# Designing a minibinder for FliW

Target, the bacterial flagellar assembly factor FliW: MEVQTSRFGTVQIEDDRVLVFPKGLLGFQQSTRYCLLRPNDDACFYWLQSLDDPDLAFVITDPHVFVPDYQVPVRSEQMEDLRLERLEDAQVFVIVNKVGEALTGNLQGPLVVNTIAKVGEQFVLAEKRWTTRHELMRLGEAARASA

Starting binder, 74 residues: MRRIAVDIDEDSENYKRVLERLSRRLRRRLARSRGRSSSEERIARELLSRPGSMSKRALELFLILMFFFLSDFF

In silico complex, binder last:
Amino acid sequence: MEVQTSRFGTVQIEDDRVLVFPKGLLGFQQSTRYCLLRPNDDACFYWLQSLDDPDLAFVITDPHVFVPDYQVPVRSEQMEDLRLERLEDAQVFVIVNKVGEALTGNLQGPLVVNTIAKVGEQFVLAEKRWTTRHELMRLGEAARASA
Amino acid sequence: MRRIAVDIDEDSENYKRVLERLSRRLRRRLARSRGRSSSEERIARELLSRPGSMSKRALELFLILMFFFLSDFF
């Protein structure tokens, strides 16, 4: 299928790569269908592109790459909503923003995706140590190091 | 991750379209900068100075930077 994106143009995906967020994301509840674009198999940052709005996309990452002790408690109601049979079928992401030269992660509002059923939900964590603008890395340093 | 991700690899038509479009947009933005330089523009110029043979990590960072530099989403 073809996906229209304002930033990347038209992108071709397989139909089984569509992720559904039935409740949408915070502030974007109207957009429920997404695809996850990975620049290569070694990448740790991905694009969550809306199929419903070509202008809507997020940069996301696996927070454990940067915060090894990060944990997302999943209650039984949340397991049911996600149709999760096992926790190991879930993949956690956080939305990444740019503040100056820093990439930050919203550790308070993770996305939890059932990789089998292709259903996701954005959680809001109660633990106070998880912030919305946790520094993950600085772009200038990373660019020089990748040379 | 394989079950849910769409790879944009070097040889795919998706990759060629994405990279070409982003490079064009970036060059237009940089042409307007005329001696003014934001941190975004400086990093973008540095990454663009590595054509074709860019490492996978450098390319990933370039695409991330272009996403934010060309985004009015945030």
């Amino acid at each position: 299928m073809e996906v229209q994106t304002s930033r990347f143009g038209t992108v071709q995906i397989e139909d089984d790569r569509v992720l559904v967020f039935p409740k949408g994301l915070l502030g974007f509840q109207q957009s429920t269908r997404y695809c996850l674009l990975r620049p290569n198999d070694d990448a740790c940052f991905y694009w969550l592109q809306s199929l419903d709005d070509p202008d809507l996309a997020f940069v996301i990452t696996d927070p454990h790459v940067f915060v090894p002790d990060y944990q997302v408690p999943v209650r039984s109601e949340q397991m049911e909503d996600l149709r999760l049979e096992r926790l190991e079928d879930a993949q956690v992401f956080v939305i990444v923003n740019k503040v100056g030269e820093a990439l930050t992660g919203n550790l308070q509002g993770p996305l939890v995706v059932n990789t089998i059923a292709k259903v996701g939900e954005q959680f809001v964590l109660a633990e106070k140590r998880w912030t919305t603008r946790h520094e993950l890395m600085r772009l200038g340093e990373a660019a020089r190091a990748s040379a | 991750m394989r079950r849910i991700a769409v790879d944009i690899d070097e040889d795919s038509e998706n990759y060629k379209r994405v990279l070409e479009r982003l490079s064009r947009r970036l060059r237009r933005r940089l042409a307007r900068s005329r001696g003014r330089s934001s941190s975004e523009e400086r990093i973008a110029r540095e990454l663009l100075s590595r054509p074709g043979s860019m490492s996978k990590r450098a390319l990933e960072l370039f695409l991330i930077l272009m996403f934010f530099f060309l985004s009015d989403f945030f």

The site spans FliW's strands, the loops around its Phe8, Pro39 and Glu101, and the helix bearing its Ala142. The binder meets it with an extended N-terminal loop and three helices. Every structure and binding verdict here comes from computation, not measurement. Mutations are always in the binder, and each candidate is built on the running best and compared with it.

## The N-terminal loop and neighboring helices

Should we expect Arg2 to Phe, Arg17 to Met and Val18 to Ile together to boost binding?

Prediction: No, expect little change. Phe2 finds target Arg17 and Arg38, and Ile18 adds target Val11 to its contact with target Phe8, while Met17 stays peripheral. The extra contacts bring no net benefit, so the starting design stays.

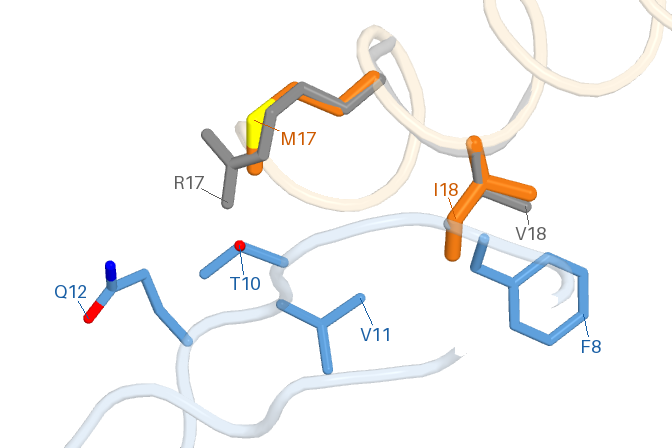
Val18 to Ile and Arg17 to Met near target Phe8, Thr10 and Val11, with old side chains gray, new ones orange and target residues blue. These views use one predicted model apiece and draw its polar contacts as dashes; a bond that most other predictions lack is treated as absent in the text.

If we introduce Glu40 to Thr, does binding go down?

Prediction: No, it goes up. On helix 2, Glu40 forms a salt bridge with target Lys98; threonine keeps the packing and makes a hydrogen bond instead. Binder Arg50 also gains hydrogen bonds to target Ser146, suggesting that the shorter side chain lets the helix settle better. This becomes the running best.

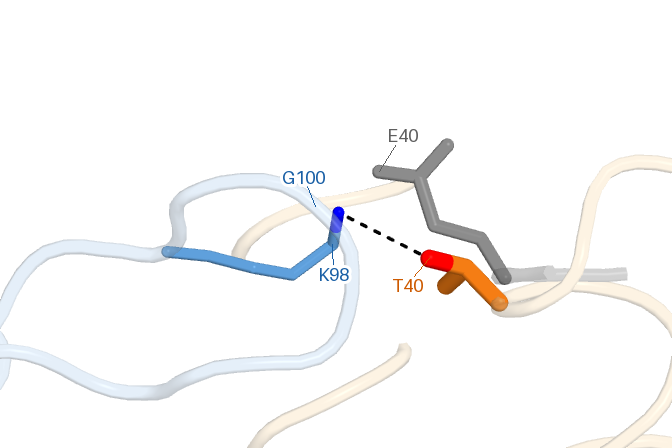
Glu40 to Thr beside target Lys98 and Gly100.

Would Met1 to Ile, Ile8 to Leu and Ile43 to Phe tighten or loosen the grip?

Prediction: Loosen it. Ile1 loses methionine's reach to target Leu36 and Gln91, Leu8 shifts from target Leu37 toward Trp47, and Phe43 leaves target Leu139 for Ala143. All remain hydrophobic, so shape may matter, though no single mutation can be blamed.

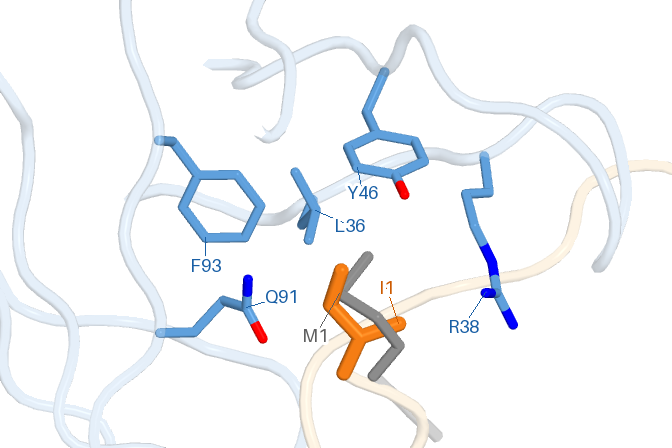
Met1 to Ile among target Leu36, Tyr46, Gln91 and Phe93.

## Where the helices meet FliW

What happens to binding if we go with Leu61 to Phe?

Prediction: It gets much weaker. Leu61, on helix 3, rests against target Ala142. The ring also reaches target Ser146, but binder Thr40 and Arg50 lose hydrogen bonds. Its bulk probably disturbs how the helices sit.

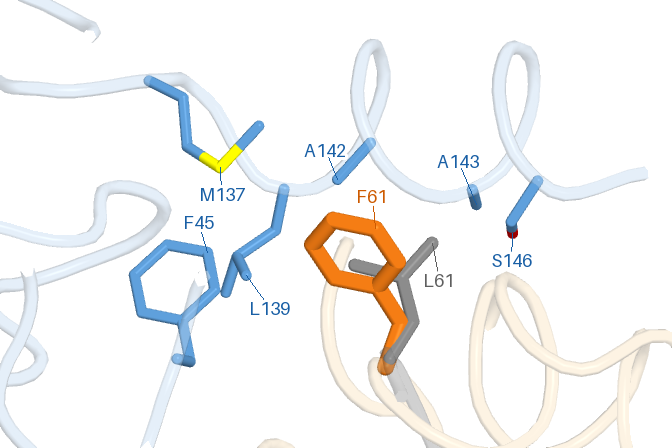
Leu61 to Phe near target Leu139, Ala142 and Ser146.

Is the variant with Met1 to Glu, Glu60 to Phe and Phe67 to Arg an improvement over the running best?

Prediction: No, it is a large step backward, with no reliable binding pose. Met1 and Phe67 normally lie against largely hydrophobic surfaces, and Glu60 hydrogen-bonds to the backbone of target Cys44 and Phe45. Putting charges on those surfaces or removing the polar anchor could each be costly.

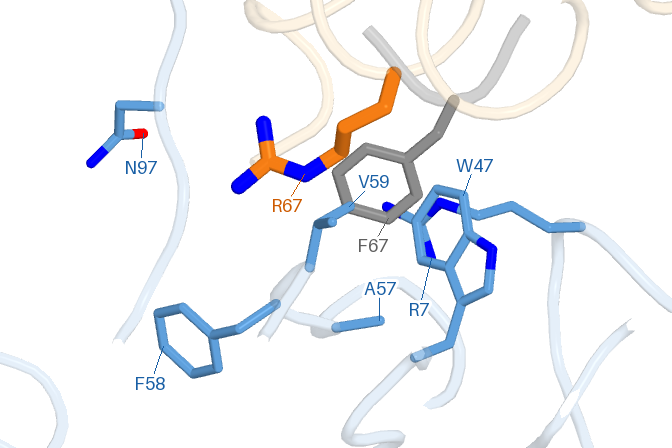
Phe67 to Arg with target Arg7, Trp47 and Val59.

Should we expect Leu47 to Tyr to boost binding?

Prediction: No, expect about the same. Leu47, on helix 2, only grazes target Ala143 and Ser146, and tyrosine finds no lasting partner. This position seems to contribute little.

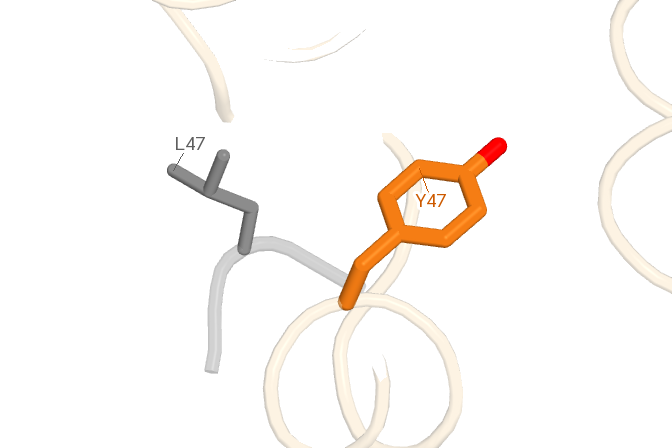
Leu47 to Tyr, with the old binder laid onto the new pose and no target residue close enough to draw.

If we introduce Ser39 to Arg, does binding go down?

Prediction: Yes, it drops. Both side chains touch target Glu101, but arginine forms no salt bridge despite the opposite charge. The contacts do not explain the decline.

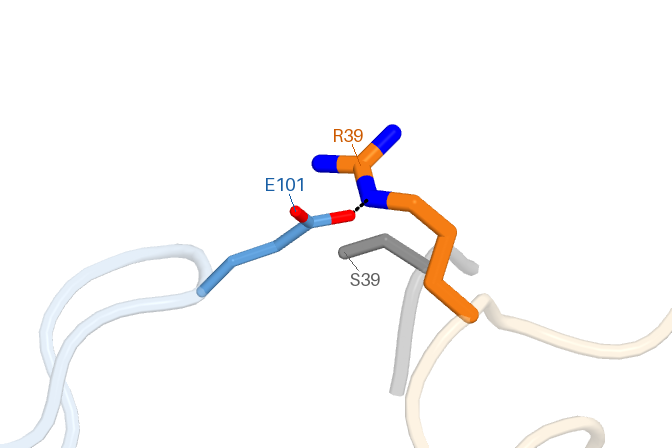
Ser39 to Arg beside target Glu101.

Would Tyr15 to Gln tighten or loosen the grip?

Prediction: Loosen it greatly, leaving the binder's placement uncertain. Tyr15, on helix 1, only brushes target Pro39, so direct contact hardly accounts for this. The ring may support the binder's own fold.

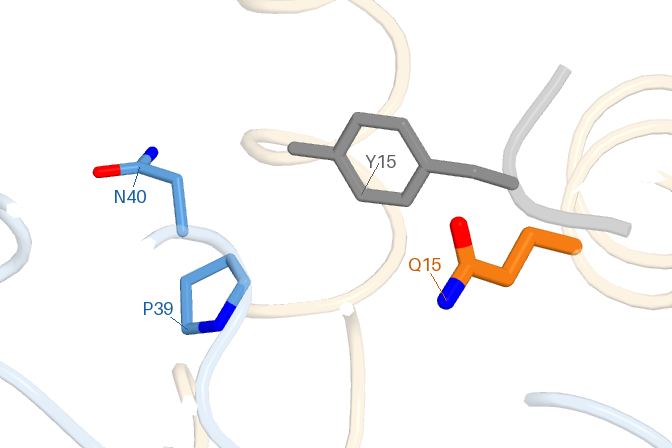
Tyr15 to Gln, laid onto the earlier design's pose, near target Pro39 and Asn40.

## Helix 3 and its surroundings

What happens to binding if we go with Ser39 to His, Ser55 to Asp and Phe67 to Tyr?

Prediction: It gets weaker. His39 still touches target Glu101, and Asp55 remains marginal. Tyr67 gains a hydrogen bond to the backbone of target Ala57 but loses target Phe58. Enlarging position 39 has already fared poorly, so tyrosine need not be responsible.

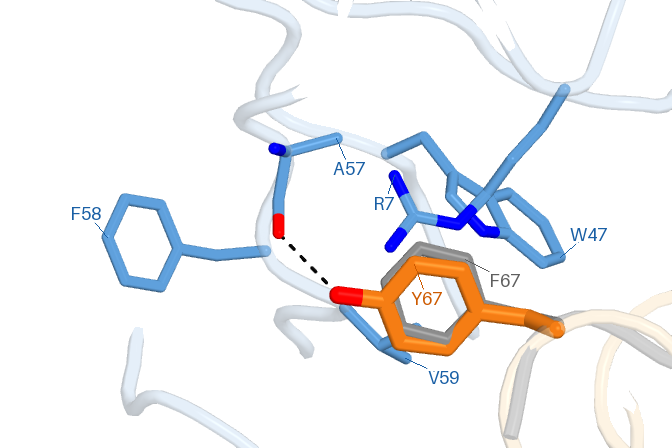
Phe67 to Tyr among target Arg7, Trp47, Ala57 and Phe58.

Is the Phe67 to His variant an improvement over the running best?

Prediction: Yes, a large improvement. Like phenylalanine, histidine packs against target Arg7, Trp47 and Val59, but it also hydrogen-bonds to the first two. A compact ring with polar nitrogens appears to suit this partly polar pocket. His67 joins Thr40 in the running best.

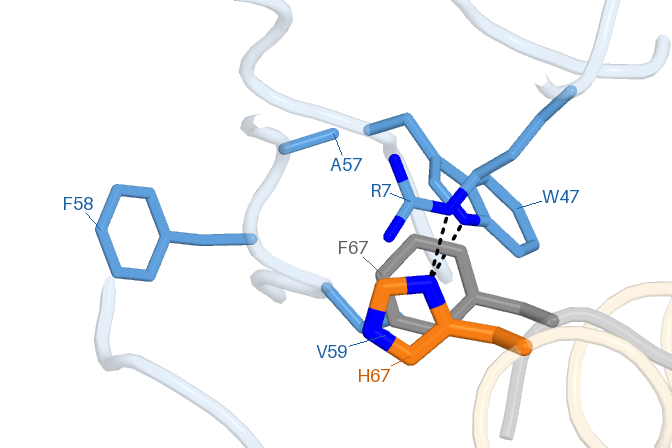
Phe67 to His with target Arg7, Trp47 and Val59.

Should we expect Phe68 to Ile to boost binding?

Prediction: No, expect a steep decline. Phe68 spans target Val59, Asn97, Lys98 and Leu103, whereas isoleucine reaches only the last two. The smaller, branched side chain probably leaves this pocket underfilled.

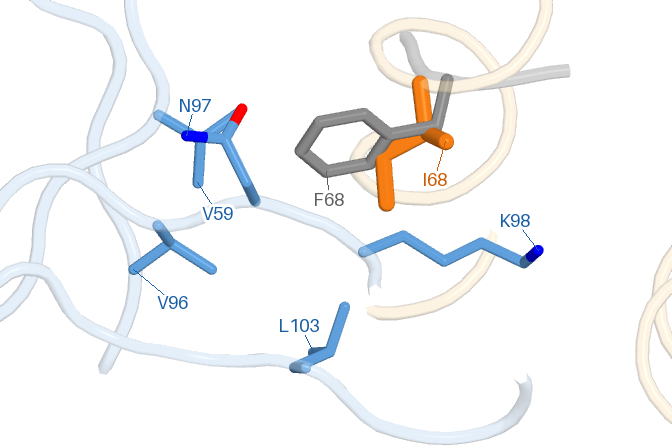
Phe68 to Ile among target Val59, Asn97, Lys98 and Leu103.

If we introduce Arg3 to Lys, Asp9 to Glu and Leu61 to Phe, does binding go down?

Prediction: Yes, it drops sharply. Lys3 loses arginine's contacts with target Thr115, Ile116 and Lys118, while Glu9 adds a hydrogen bond to target Asn40. Phe61 keeps leucine's partners, but binder Thr40 again loses its hydrogen bond. Phe61 was costly alone and may explain much of this.

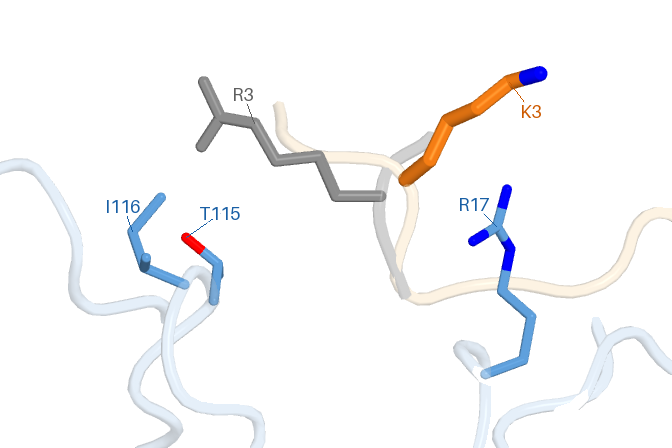
Arg3 to Lys near target Arg17, Thr115 and Ile116.

Would Ile64 to Val tighten or loosen the grip?

Prediction: Neither, likely. Valine reaches the same target residues, Phe45, Trp47 and Leu103, so this hydrophobic patch seems to tolerate one carbon fewer. Ile64 stays.

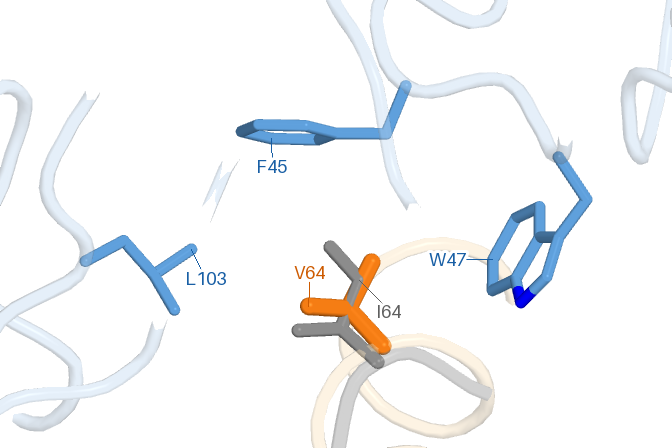
Ile64 to Val against target Phe45, Trp47 and Leu103.

What happens to binding if we go with Ala5 to Gly, Asp7 to Gln and Ile64 to Met?

Prediction: It gets weaker. Met64 extends to target Val59, and Gly5 makes a backbone hydrogen bond to target Arg17. However, Gln7 gives up the salt bridge to target Arg38, and binder Asp9 loses its hold on target Pro39 and Asn40. Glycine may make the loop too flexible, but the effects cannot be separated.

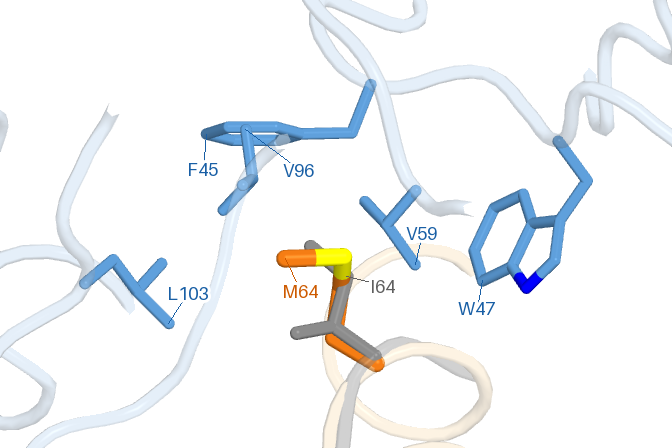
Ile64 to Met with target Phe45, Trp47, Val59 and Leu103.

## The chain ends and helix 1

Is the Phe74 to Met variant an improvement over the running best?

Prediction: No, it is on par. The terminal phenylalanine lies against target Arg7, which methionine only skims. That contact appears to matter little, and Phe74 stays.

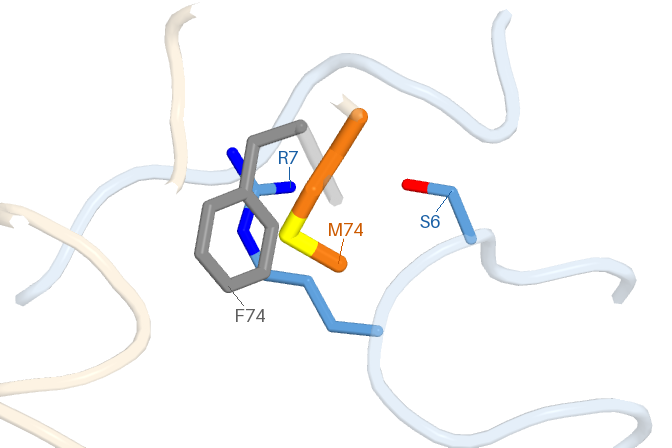
Phe74 to Met near target Ser6 and Arg7.

Should we expect Asp7 to Val, Asn14 to Asp and Glu20 to Arg to boost binding?

Prediction: Yes, a boost is likely. Val7 trades the salt bridge with target Arg38 for packing on target Asn40. Asp14 hydrogen-bonds to the target backbone at Thr10, where asparagine used Phe8, and position 20 still has no steady partner. Removing a negative charge near target Asp41 may help, but the credit belongs to the set. All three enter the running best.

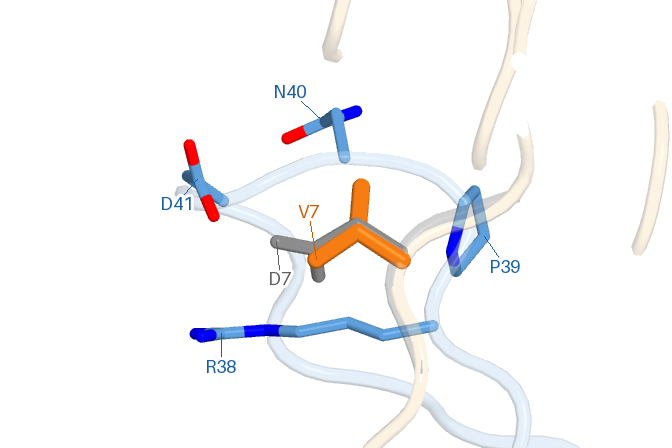
Asp7 to Val beside target Arg38, Asn40 and Asp41.

If we introduce Val6 to Glu, Ile8 to Thr and Arg57 to Pro, does binding go down?

Prediction: Yes, it falls a long way. Glu6 gains a salt bridge with target Arg17, and the backbone pairing survives, but positions 6 and 8 both lose target Leu37, and Thr8 also loses target Phe8. Pro57 still touches target Ser146, though it may distort helix 3. Lost hydrophobic packing is a plausible contributor.

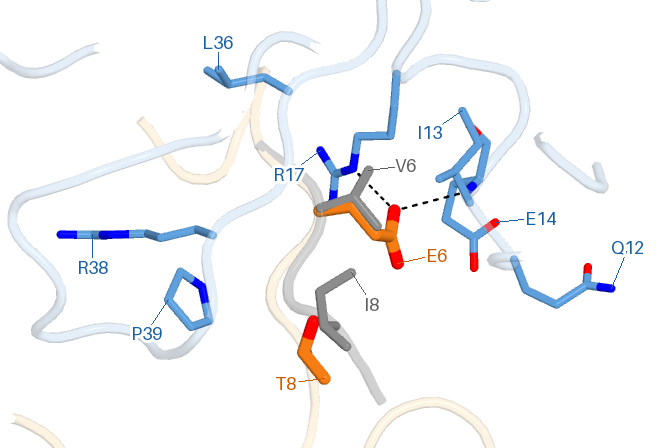
Val6 to Glu and Ile8 to Thr near target Ile13, Arg17, Arg38 and Pro39.

Would Arg2 to Ala, Val7 to Thr and Val18 to Ala tighten or loosen the grip?

Prediction: Neither, likely. Ala2 keeps the hydrogen bond to target Arg17, which uses the binder's backbone. Thr7 adds one to target Asp41, and Ala18 shifts from target Arg7 to Phe8. These positions seem tolerant, and the running best stands.

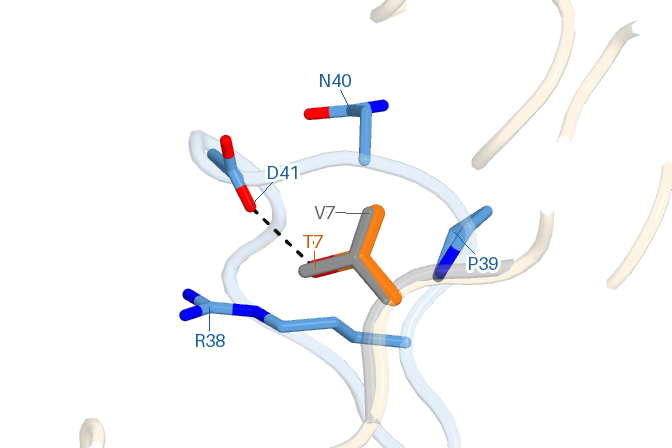
Val7 to Thr beside target Arg38, Asn40 and Asp41.

## What FliW wants from a binder

The best design overall carries Asp7 to Val, Asn14 to Asp, Glu20 to Arg, Glu40 to Thr and Phe67 to His. It is predicted to bind far better than the start, with a confidently modelled interface.

Final binder: MRRIAVVIDEDSEDYKRVLRRLSRRLRRRLARSRGRSSSTERIARELLSRPGSMSKRALELFLILMHFFLSDFF

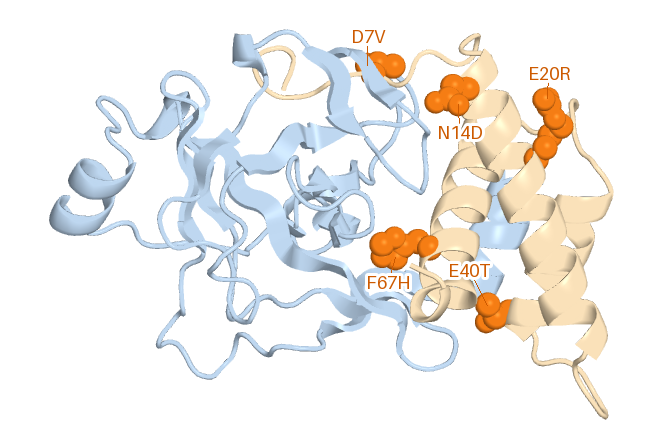
The final complex, with the target pale blue, the binder pale orange and side chains that differ from the start as orange spheres.

The predictions favor an extended N-terminal loop that pairs its backbone with target Leu36 and Arg38, with hydrophobic side chains at binder positions 1, 4, 6 and 8. On helix 3, they favor histidine at 67 for hydrogen bonding, a large ring at 68, leucine at 61, and isoleucine or valine at 64, with Glu60 retained against the target backbone. Elsewhere in the binder, they favor small polar residues at 39 and 40 and keeping Tyr15.

They argue against extra bulk at 39 or 61, shrinking Phe68 and, less certainly, polar replacements along the loop's hydrophobic face. Salt bridges alone are a poor guide: two predicted improvements each give one up.